Substitutions in an antibody Fv modelled against diadenosine tetraphosphate hydrolase

The target is diadenosine tetraphosphate hydrolase from Bacillaceae: MDCLICAKHFQNNNILYQDDYWVLTHGPVQSQLLGYLYLEPKRHVENWTEFTDEELRELGPLIKKVETAIQSLIPIERLYSVTISEAVRHIHLHLIPRFEGLNVKGLALIEQATQQKSQSKELSEKDYELFIKKLKEQL

The starting Fv has heavy (H:) and light (L:) chains, each numbered sequentially, while target residues carry no prefix: VH: EVKLVESGGGLVKPGGSLKLSCAASGFLFKYYWMSWVRQSPEKRLEWVAEVDEDGSLKYYPDTVTGRFTISRDNAKNILYLEMSSLRSEDTAMYYCTRANFDYDYPKRLDYWGQGTLVTVSA VL: DILLTQSPASLSASVGETVTITCRASENISTFLAWYQQKQGKSPQLLVYNADNLAEGVPSRFSGSGSDTQFSLKINTLQPEDFGTYYCQHSSSTSITFGGGTKLEIK

In silico complex, binder last:
Amino acid sequence: MDCLICAKHFQNNNILYQDDYWVLTHGPVQSQLLGYLYLEPKRHVENWTEFTDEELRELGPLIKKVETAIQSLIPIERLYSVTISEAVRHIHLHLIPRFEGLNVKGLALIEQATQQKSQSKELSEKDYELFIKKLKEQL
Amino acid sequence: EVKLVESGGGLVKPGGSLKLSCAASGFLFKYYWMSWVRQSPEKRLEWVAEVDEDGSLKYYPDTVTGRFTISRDNAKNILYLEMSSLRSEDTAMYYCTRANFDYDYPKRLDYWGQGTLVTVSA
Amino acid sequence: DILLTQSPASLSASVGETVTITCRASENISTFLAWYQQKQGKSPQLLVYNADNLAEGVPSRFSGSGSDTQFSLKINTLQPEDFGTYYCQHSSSTSITFGGGTKLEIK
């Protein structure tokens, strides 16, 4: 109950995809990046050394599956994977897409996205919800 | 344009109940955490409730736990605060606020409504 | 429980001066602090988040700094619209705490 990620998993809401070990949820909408997702282990794990080999074997194929699903919906050049886990210590991966033609990339994009720095325009609710629906169908 | 418009404030006697509403527009309401913050006549700010995107996780400070209930209707884009067993110290301007969700950075309240006044007086 | 202590509680300054307001946390909160401005008769508005990031539309004469337990908001070259009350704020994953405020008045 002291872990926000564990609490959200217990409620079984807002999950885009899950398997035996992993949960995929939408990332922070304020970042205005379609395809920005959180990938979270179901088990409360705070450090990489705490994972079982079985959990880790599932991770790589899952990231590939996620990138494939996103690419089917929007043109991306990269899917960044960033682990920080300082405020909520339950490990989670930020999966941050870098779109084709985007001027901001690399560490600057990661900082902008994870800190939810200002965006000049708001995504329409219709476009965002359609993307989420289609993404779920691809996963 | 993000808009948050509170309503439902008024004068109520101690022990009474009141339900506040906040109409939200101009953003993806169901993807944001929402909060209520009150400001006393002495101008002190106090957070009194927050709720996650779908309404399943709710948090309150001890000062209002058991008396206040936050809820949301994502179909109508309305945030609610049900207040019961009201006391004179609950007299305040009640603000509806939008909070950013993020696991790695603290929540910040980037938009505030104009507030609705609740006065608890005999 | 986290306590945020702002100082000074009030201060007077003239247009064109530079002022600094402080916020002290009762324990280490990393960079997890925000600043808000409230003008008379208005609701608070976000100025700074994560200690030093300016919110959208905030003039560059505002700057935040600090970490751990000591934080500052600096306002260079005060303008008439800068007078009001300033609040610091911390949040955990499940709670939000505000400082007591600093009232900035025109001299």

All structures and binding effects here are model predictions, and experiments might show otherwise.

The first candidate combines H:L57F, H:D104G, H:Y105L and L:E56A, and comes out far behind the starting design in the prediction. H:D104 hydrogen-bonds to H92, H94 and the backbone of S85 and E86. Glycine loses this network and the pose shifts. That loss is a plausible cause, though not isolated, and the starting design remains the baseline.

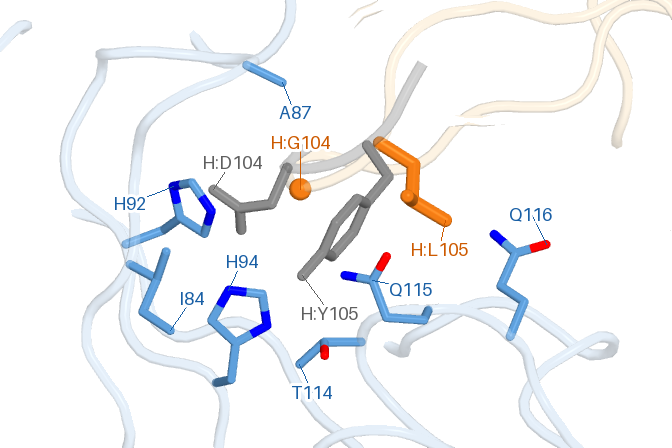
H:D104G and H:Y105L are shown near H92, H94 and Q115, with old side chains gray, new ones orange and target residues blue. These views use one predicted model apiece and draw its polar contacts as dashes; the discussion ignores those that don't recur across predictions.

H:D104E, H:Y105F and L:S93N together are computed to be favorable. The longer glutamate preserves the aspartate's hydrogen bonds, phenylalanine stays against Q115, and L:N93 adds a bond to the A87 backbone. The gain cannot be assigned to one substitution, and all three enter the baseline.

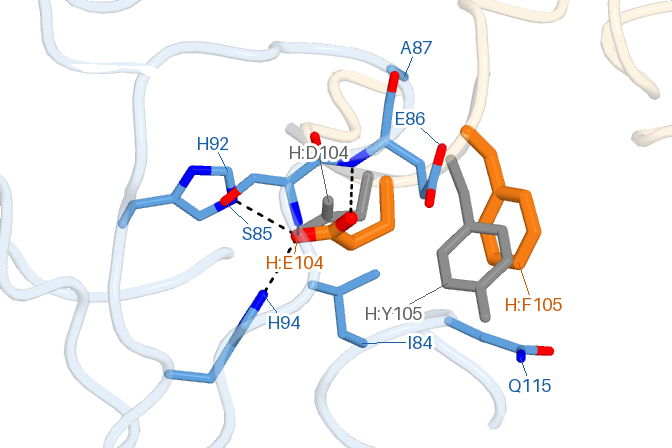
H:D104E and H:Y105F appear with I84, H92, H94 and Q115.

The set H:L28N, H:Y59L, H:Y103P and L:N93M is predicted to be severely damaging, and yields no reliable pose. H:Y103 lies against I5, Y38 and H92 and forms a backbone hydrogen bond with V88. Proline restricts the backbone and has no amide hydrogen, so it may disrupt this arrangement.

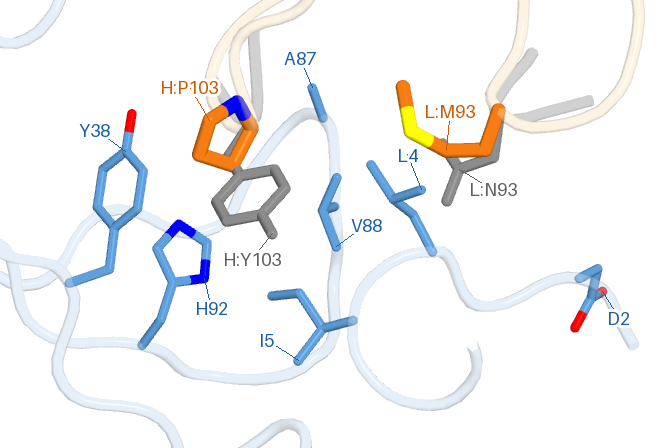
H:Y103P and L:N93M are drawn with L4, Y38, A87 and V88.

H:D52G alone comes out behind the baseline in the prediction. The CDR-H2 aspartate forms a salt bridge with K8, on a target helix, whereas glycine makes no lasting contact. New contacts elsewhere apparently fail to compensate for the missing charge pair.

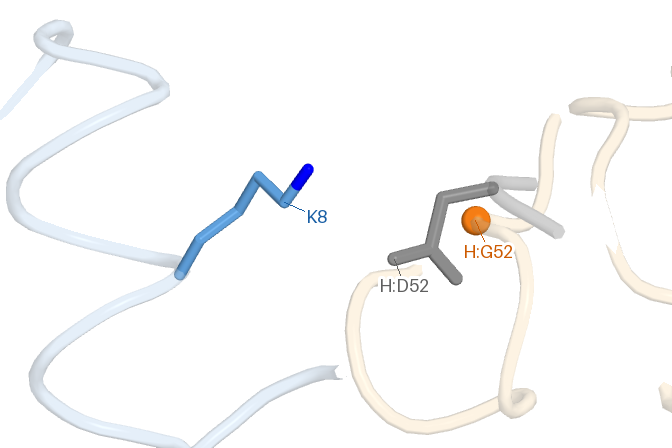
H:D52G is shown beside K8.

The single substitution H:Y103R is predicted to be advantageous and joins the baseline. At this CDR-H3 position, arginine retains the contacts with I5, Y38 and H92 and the backbone bond to V88, while adding a salt bridge to E40. Its long side chain probably replaces much of the ring's packing while bringing a positive charge to the acid.

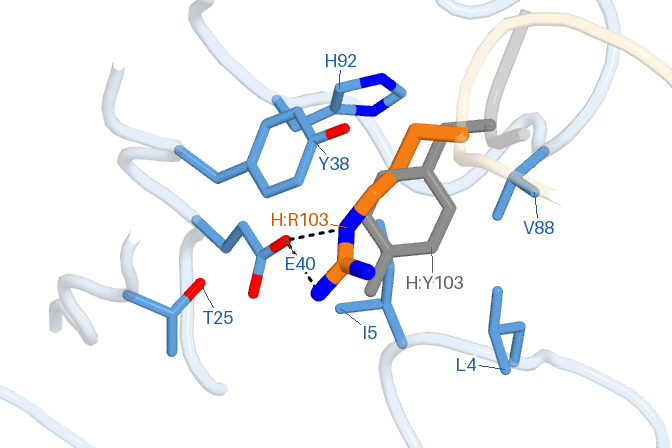
H:Y103R is shown among I5, Y38, E40, V88 and H92.

A candidate carrying H:D52K, H:L57I, H:D102Y and H:E104S is computed to be highly unfavorable. It cannot be placed with confidence, so its contacts are unknown. It removes the acids that engage K8, Y38 and the H92/H94 pair, and H:K52 might also repel K8.

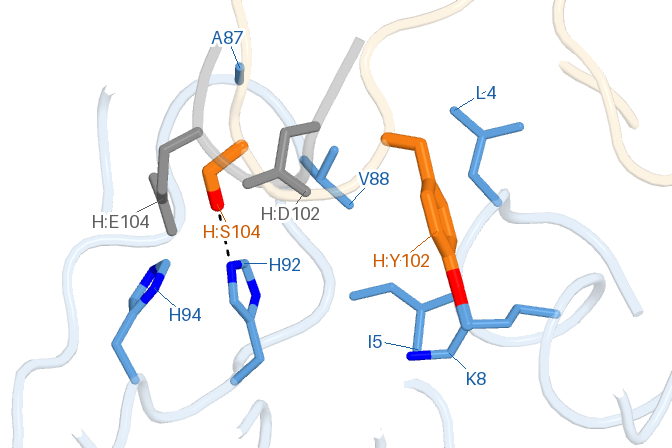
H:E104S and H:D102Y appear with K8, V88, H92 and H94.

With H:Y31F, H:D52I, L:F32W and L:N53I, the Fv falls far behind in the prediction. H:F31 lacks the hydroxyl for bonding to E129 and moves from V29, E125 and Y128 to N14. The isoleucines forfeit the K8 salt bridge and a hydrogen bond to K117, and H:K30 loses its salt bridges. This broad loss of polar contacts probably outweighs the added contact of L:W32 with E86.

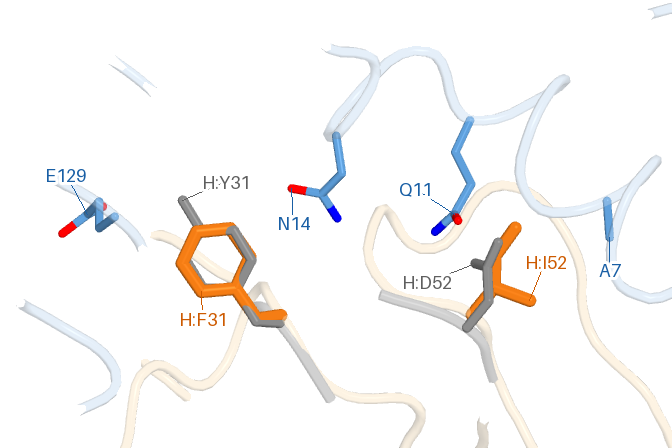
H:Y31F and H:D52I are shown with Q11, N14 and E129, the old binder superposed on the new pose.

H:Y31H, H:Y59Q, L:N50D and L:T94Q jointly come out ahead in the prediction and are carried forward. Histidine stays against V29 and hydrogen-bonds to E125 in place of E129. The glutamines reach the target's N-terminus, H:Q59 bonding to the M1 backbone and L:Q94 to D2, while L:D50 only grazes Q115. The new hydrogen bonds may explain the gain, but their shares are unresolved.

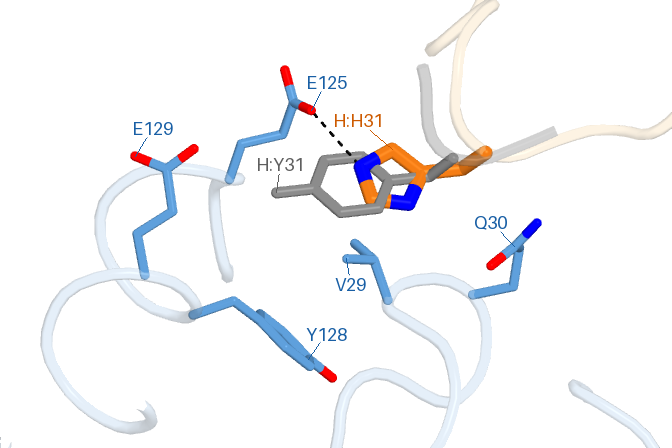
H:Y31H is drawn with V29, Q30, E125 and E129.

Combining H:Y32F, H:F101W, H:D102R and H:R103I is predicted to be very damaging, and no dependable pose emerges. In the baseline, H:F101 rests on L4, H:D102 bonds to Y38 and H:R103 pairs with E40. Changing size or charge at three consecutive positions probably spoils the fit of CDR-H3.

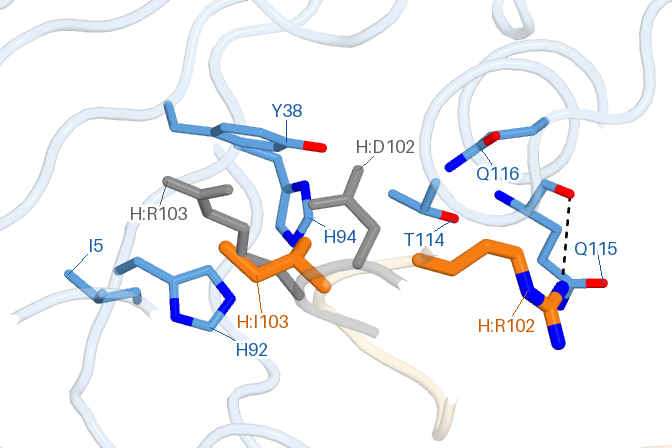
H:R103I and H:D102R appear with I5, Y38, H92 and Q115.

The candidate with H:N100S, H:R103L and H:F105I is computed to be strongly unfavorable. Leucine keeps the contacts with I5, Y38 and H92 and the V88 backbone bond but cannot pair with E40, which suggests that filling this site is not enough. H:I105 also loses contact with Q116, and H:H31 its hydrogen bonds, although H:S100 gains one to Q30.

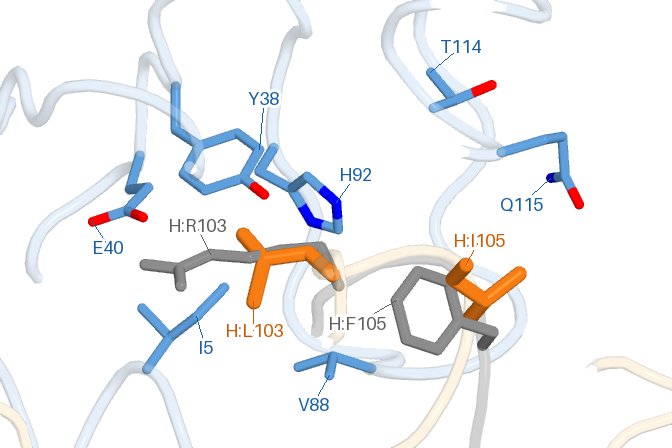
H:R103L and H:F105I are shown with Y38, E40 and Q115.

H:S56R, H:N100L and H:D102I leave the design far behind in the prediction. H:R56 still touches Q11 but no longer bonds to it, and H:I102 gives up the Y38 hydrogen bond to lie against Q115 and Q116. H:L100 is as peripheral as the asparagine it replaces, so the lost bonds are the likelier explanation.

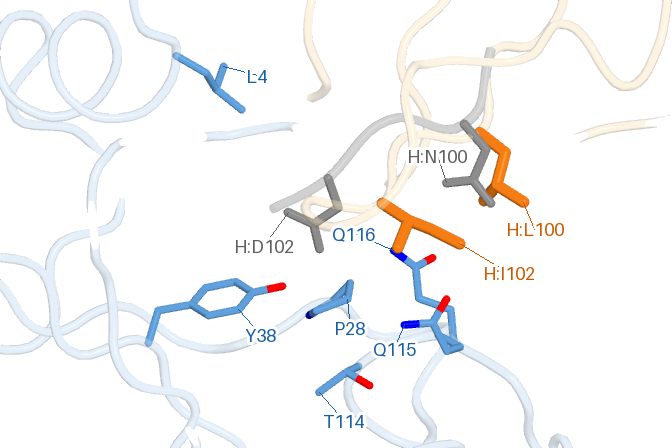
H:D102I and H:N100L are drawn with Y38, Q115 and Q116.

On its own, H:K30R is predicted to be tolerated, with no clear gain, and the baseline keeps lysine. Both side chains form a salt bridge from CDR-H1 to E125, so either positive group appears to serve.

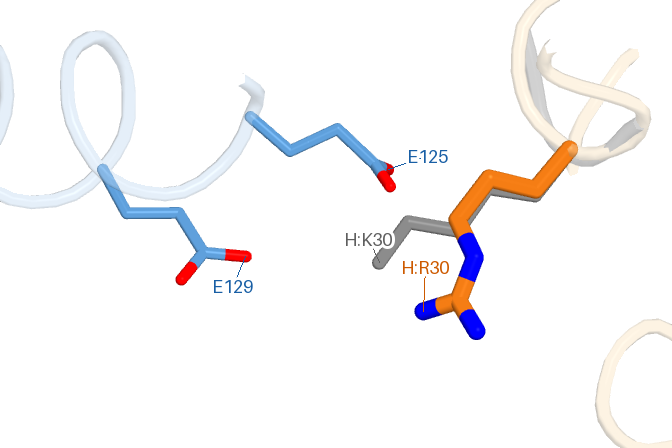
H:K30R is shown beside E125 and E129.

Introducing H:D52K, H:E104M, H:P106W and H:R108E is computed to be very unfavorable. No pose is trustworthy enough to interpret. H:P106 and H:R108 scarcely meet the target in the baseline, so suspicion falls on losing the acids that face K8, H92 and H94, although an altered loop shape could contribute.

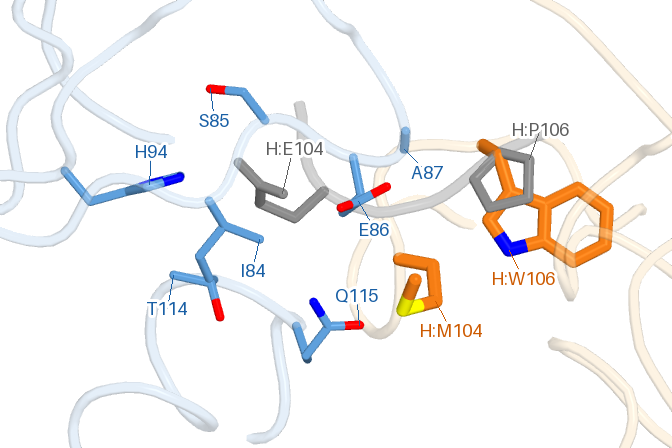
H:E104M and H:P106W appear with I84, A87 and H94, the variant superposed on the earlier design's pose.

H:D52Y by itself is predicted to be damaging. The ring lies against A7 and Q11, but the K8 salt bridge and Q11 hydrogen bond disappear, and contacts at the target's N-terminus rearrange. Since both glycine and tyrosine fall short here, charge seems to matter more than bulk.

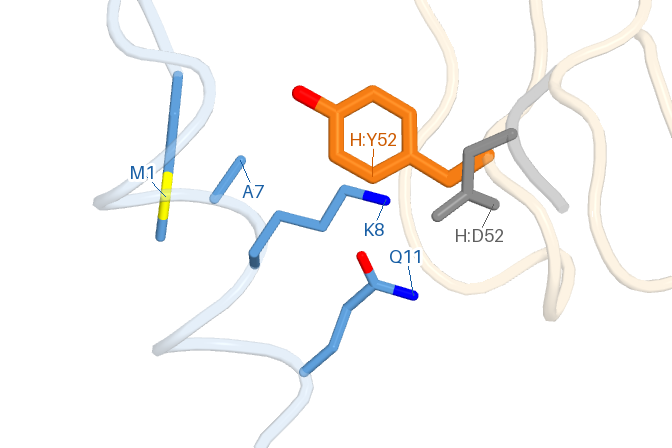
H:D52Y is shown with A7, K8 and Q11.

H:F105Y, L:N93F and L:Q94V come out about level with the baseline in the prediction and are not retained. Tyrosine contacts Q115 and Q116 just as phenylalanine does. L:F93 spreads over D2, C3, L4 and A7, perhaps offsetting the lost hydrogen bonds to M1, D2 and L4.

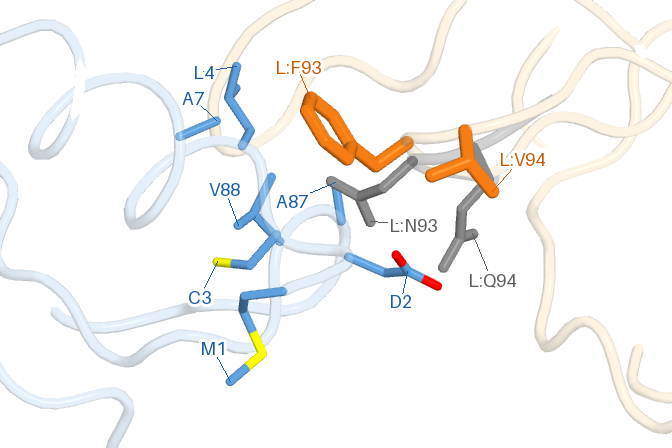
L:N93F and L:Q94V are drawn with D2, C3, L4 and A7.

The combination of H:D54W, H:N100Y, H:R103F and L:Q94I is computed to be highly unfavorable. Phenylalanine occupies the arginine's site without pairing with E40, while H:W54 and L:I94 lose hydrogen bonds to N13 and D2. The unchanged H:D52 also loses its K8 salt bridge, so several polar losses may share the blame.

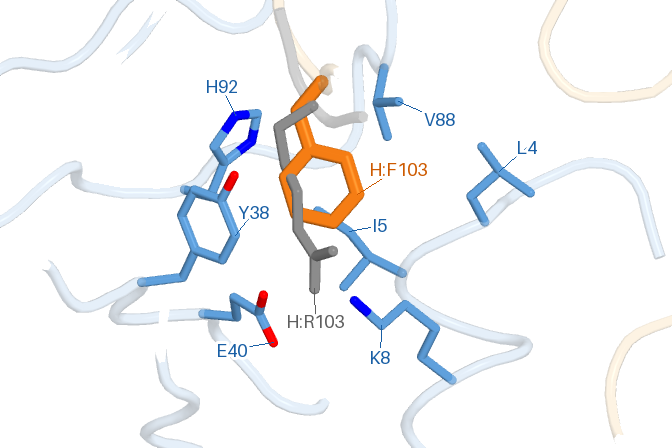
H:R103F is shown among K8, Y38, E40 and H92.

The best design is the eighth candidate, which comes out far ahead of the start in the prediction and has a confidently modelled interface. It carries H:Y31H, H:Y59Q, H:Y103R, H:D104E, H:Y105F, L:N50D, L:S93N and L:T94Q.

Its sequence is: VH: EVKLVESGGGLVKPGGSLKLSCAASGFLFKHYWMSWVRQSPEKRLEWVAEVDEDGSLKQYPDTVTGRFTISRDNAKNILYLEMSSLRSEDTAMYYCTRANFDREFPKRLDYWGQGTLVTVSA VL: DILLTQSPASLSASVGETVTITCRASENISTFLAWYQQKQGKSPQLLVYDADNLAEGVPSRFSGSGSDTQFSLKINTLQPEDFGTYYCQHSSNQSITFGGGTKLEIK

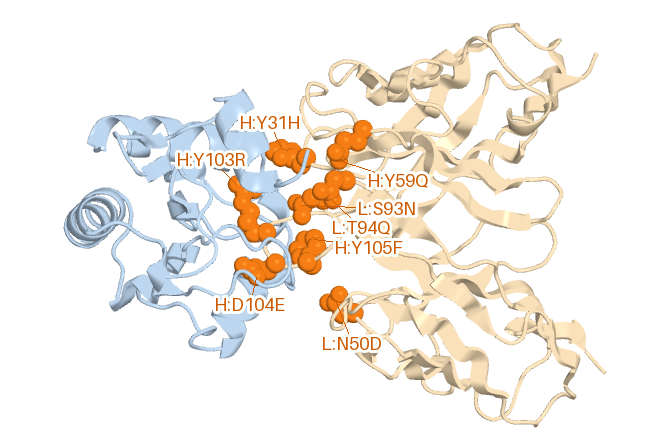
The final complex is shown with the target pale blue, the binder pale orange and side chains that differ from the start as orange spheres.

The predictions favor a binder that matches the target's charges and hydrogen-bonding groups through CDR-H3 and CDR-H2. Single substitutions give the clearest evidence: arginine at H:103, reaching E40 while lying against I5, Y38 and H92, and aspartate at H:52, opposite K8. Combined substitutions suggest keeping aspartate at H:102 for Y38, an acid at H:104 for H92, H94 and the S85 backbone, and phenylalanine or tyrosine at H:105 against Q115.

The edges appear more permissive. Lysine or arginine suits H:30 near E125, and the favored design has hydrogen-bonding side chains at H:31, H:59, L:93 and L:94, although a hydrophobic pair at the latter two is tolerated. The predictions argue against removing the acid at H:52 and, with less certainty about each position, against replacing the charged residues at H:102 to H:104 with hydrophobic side chains, very small ones or proline.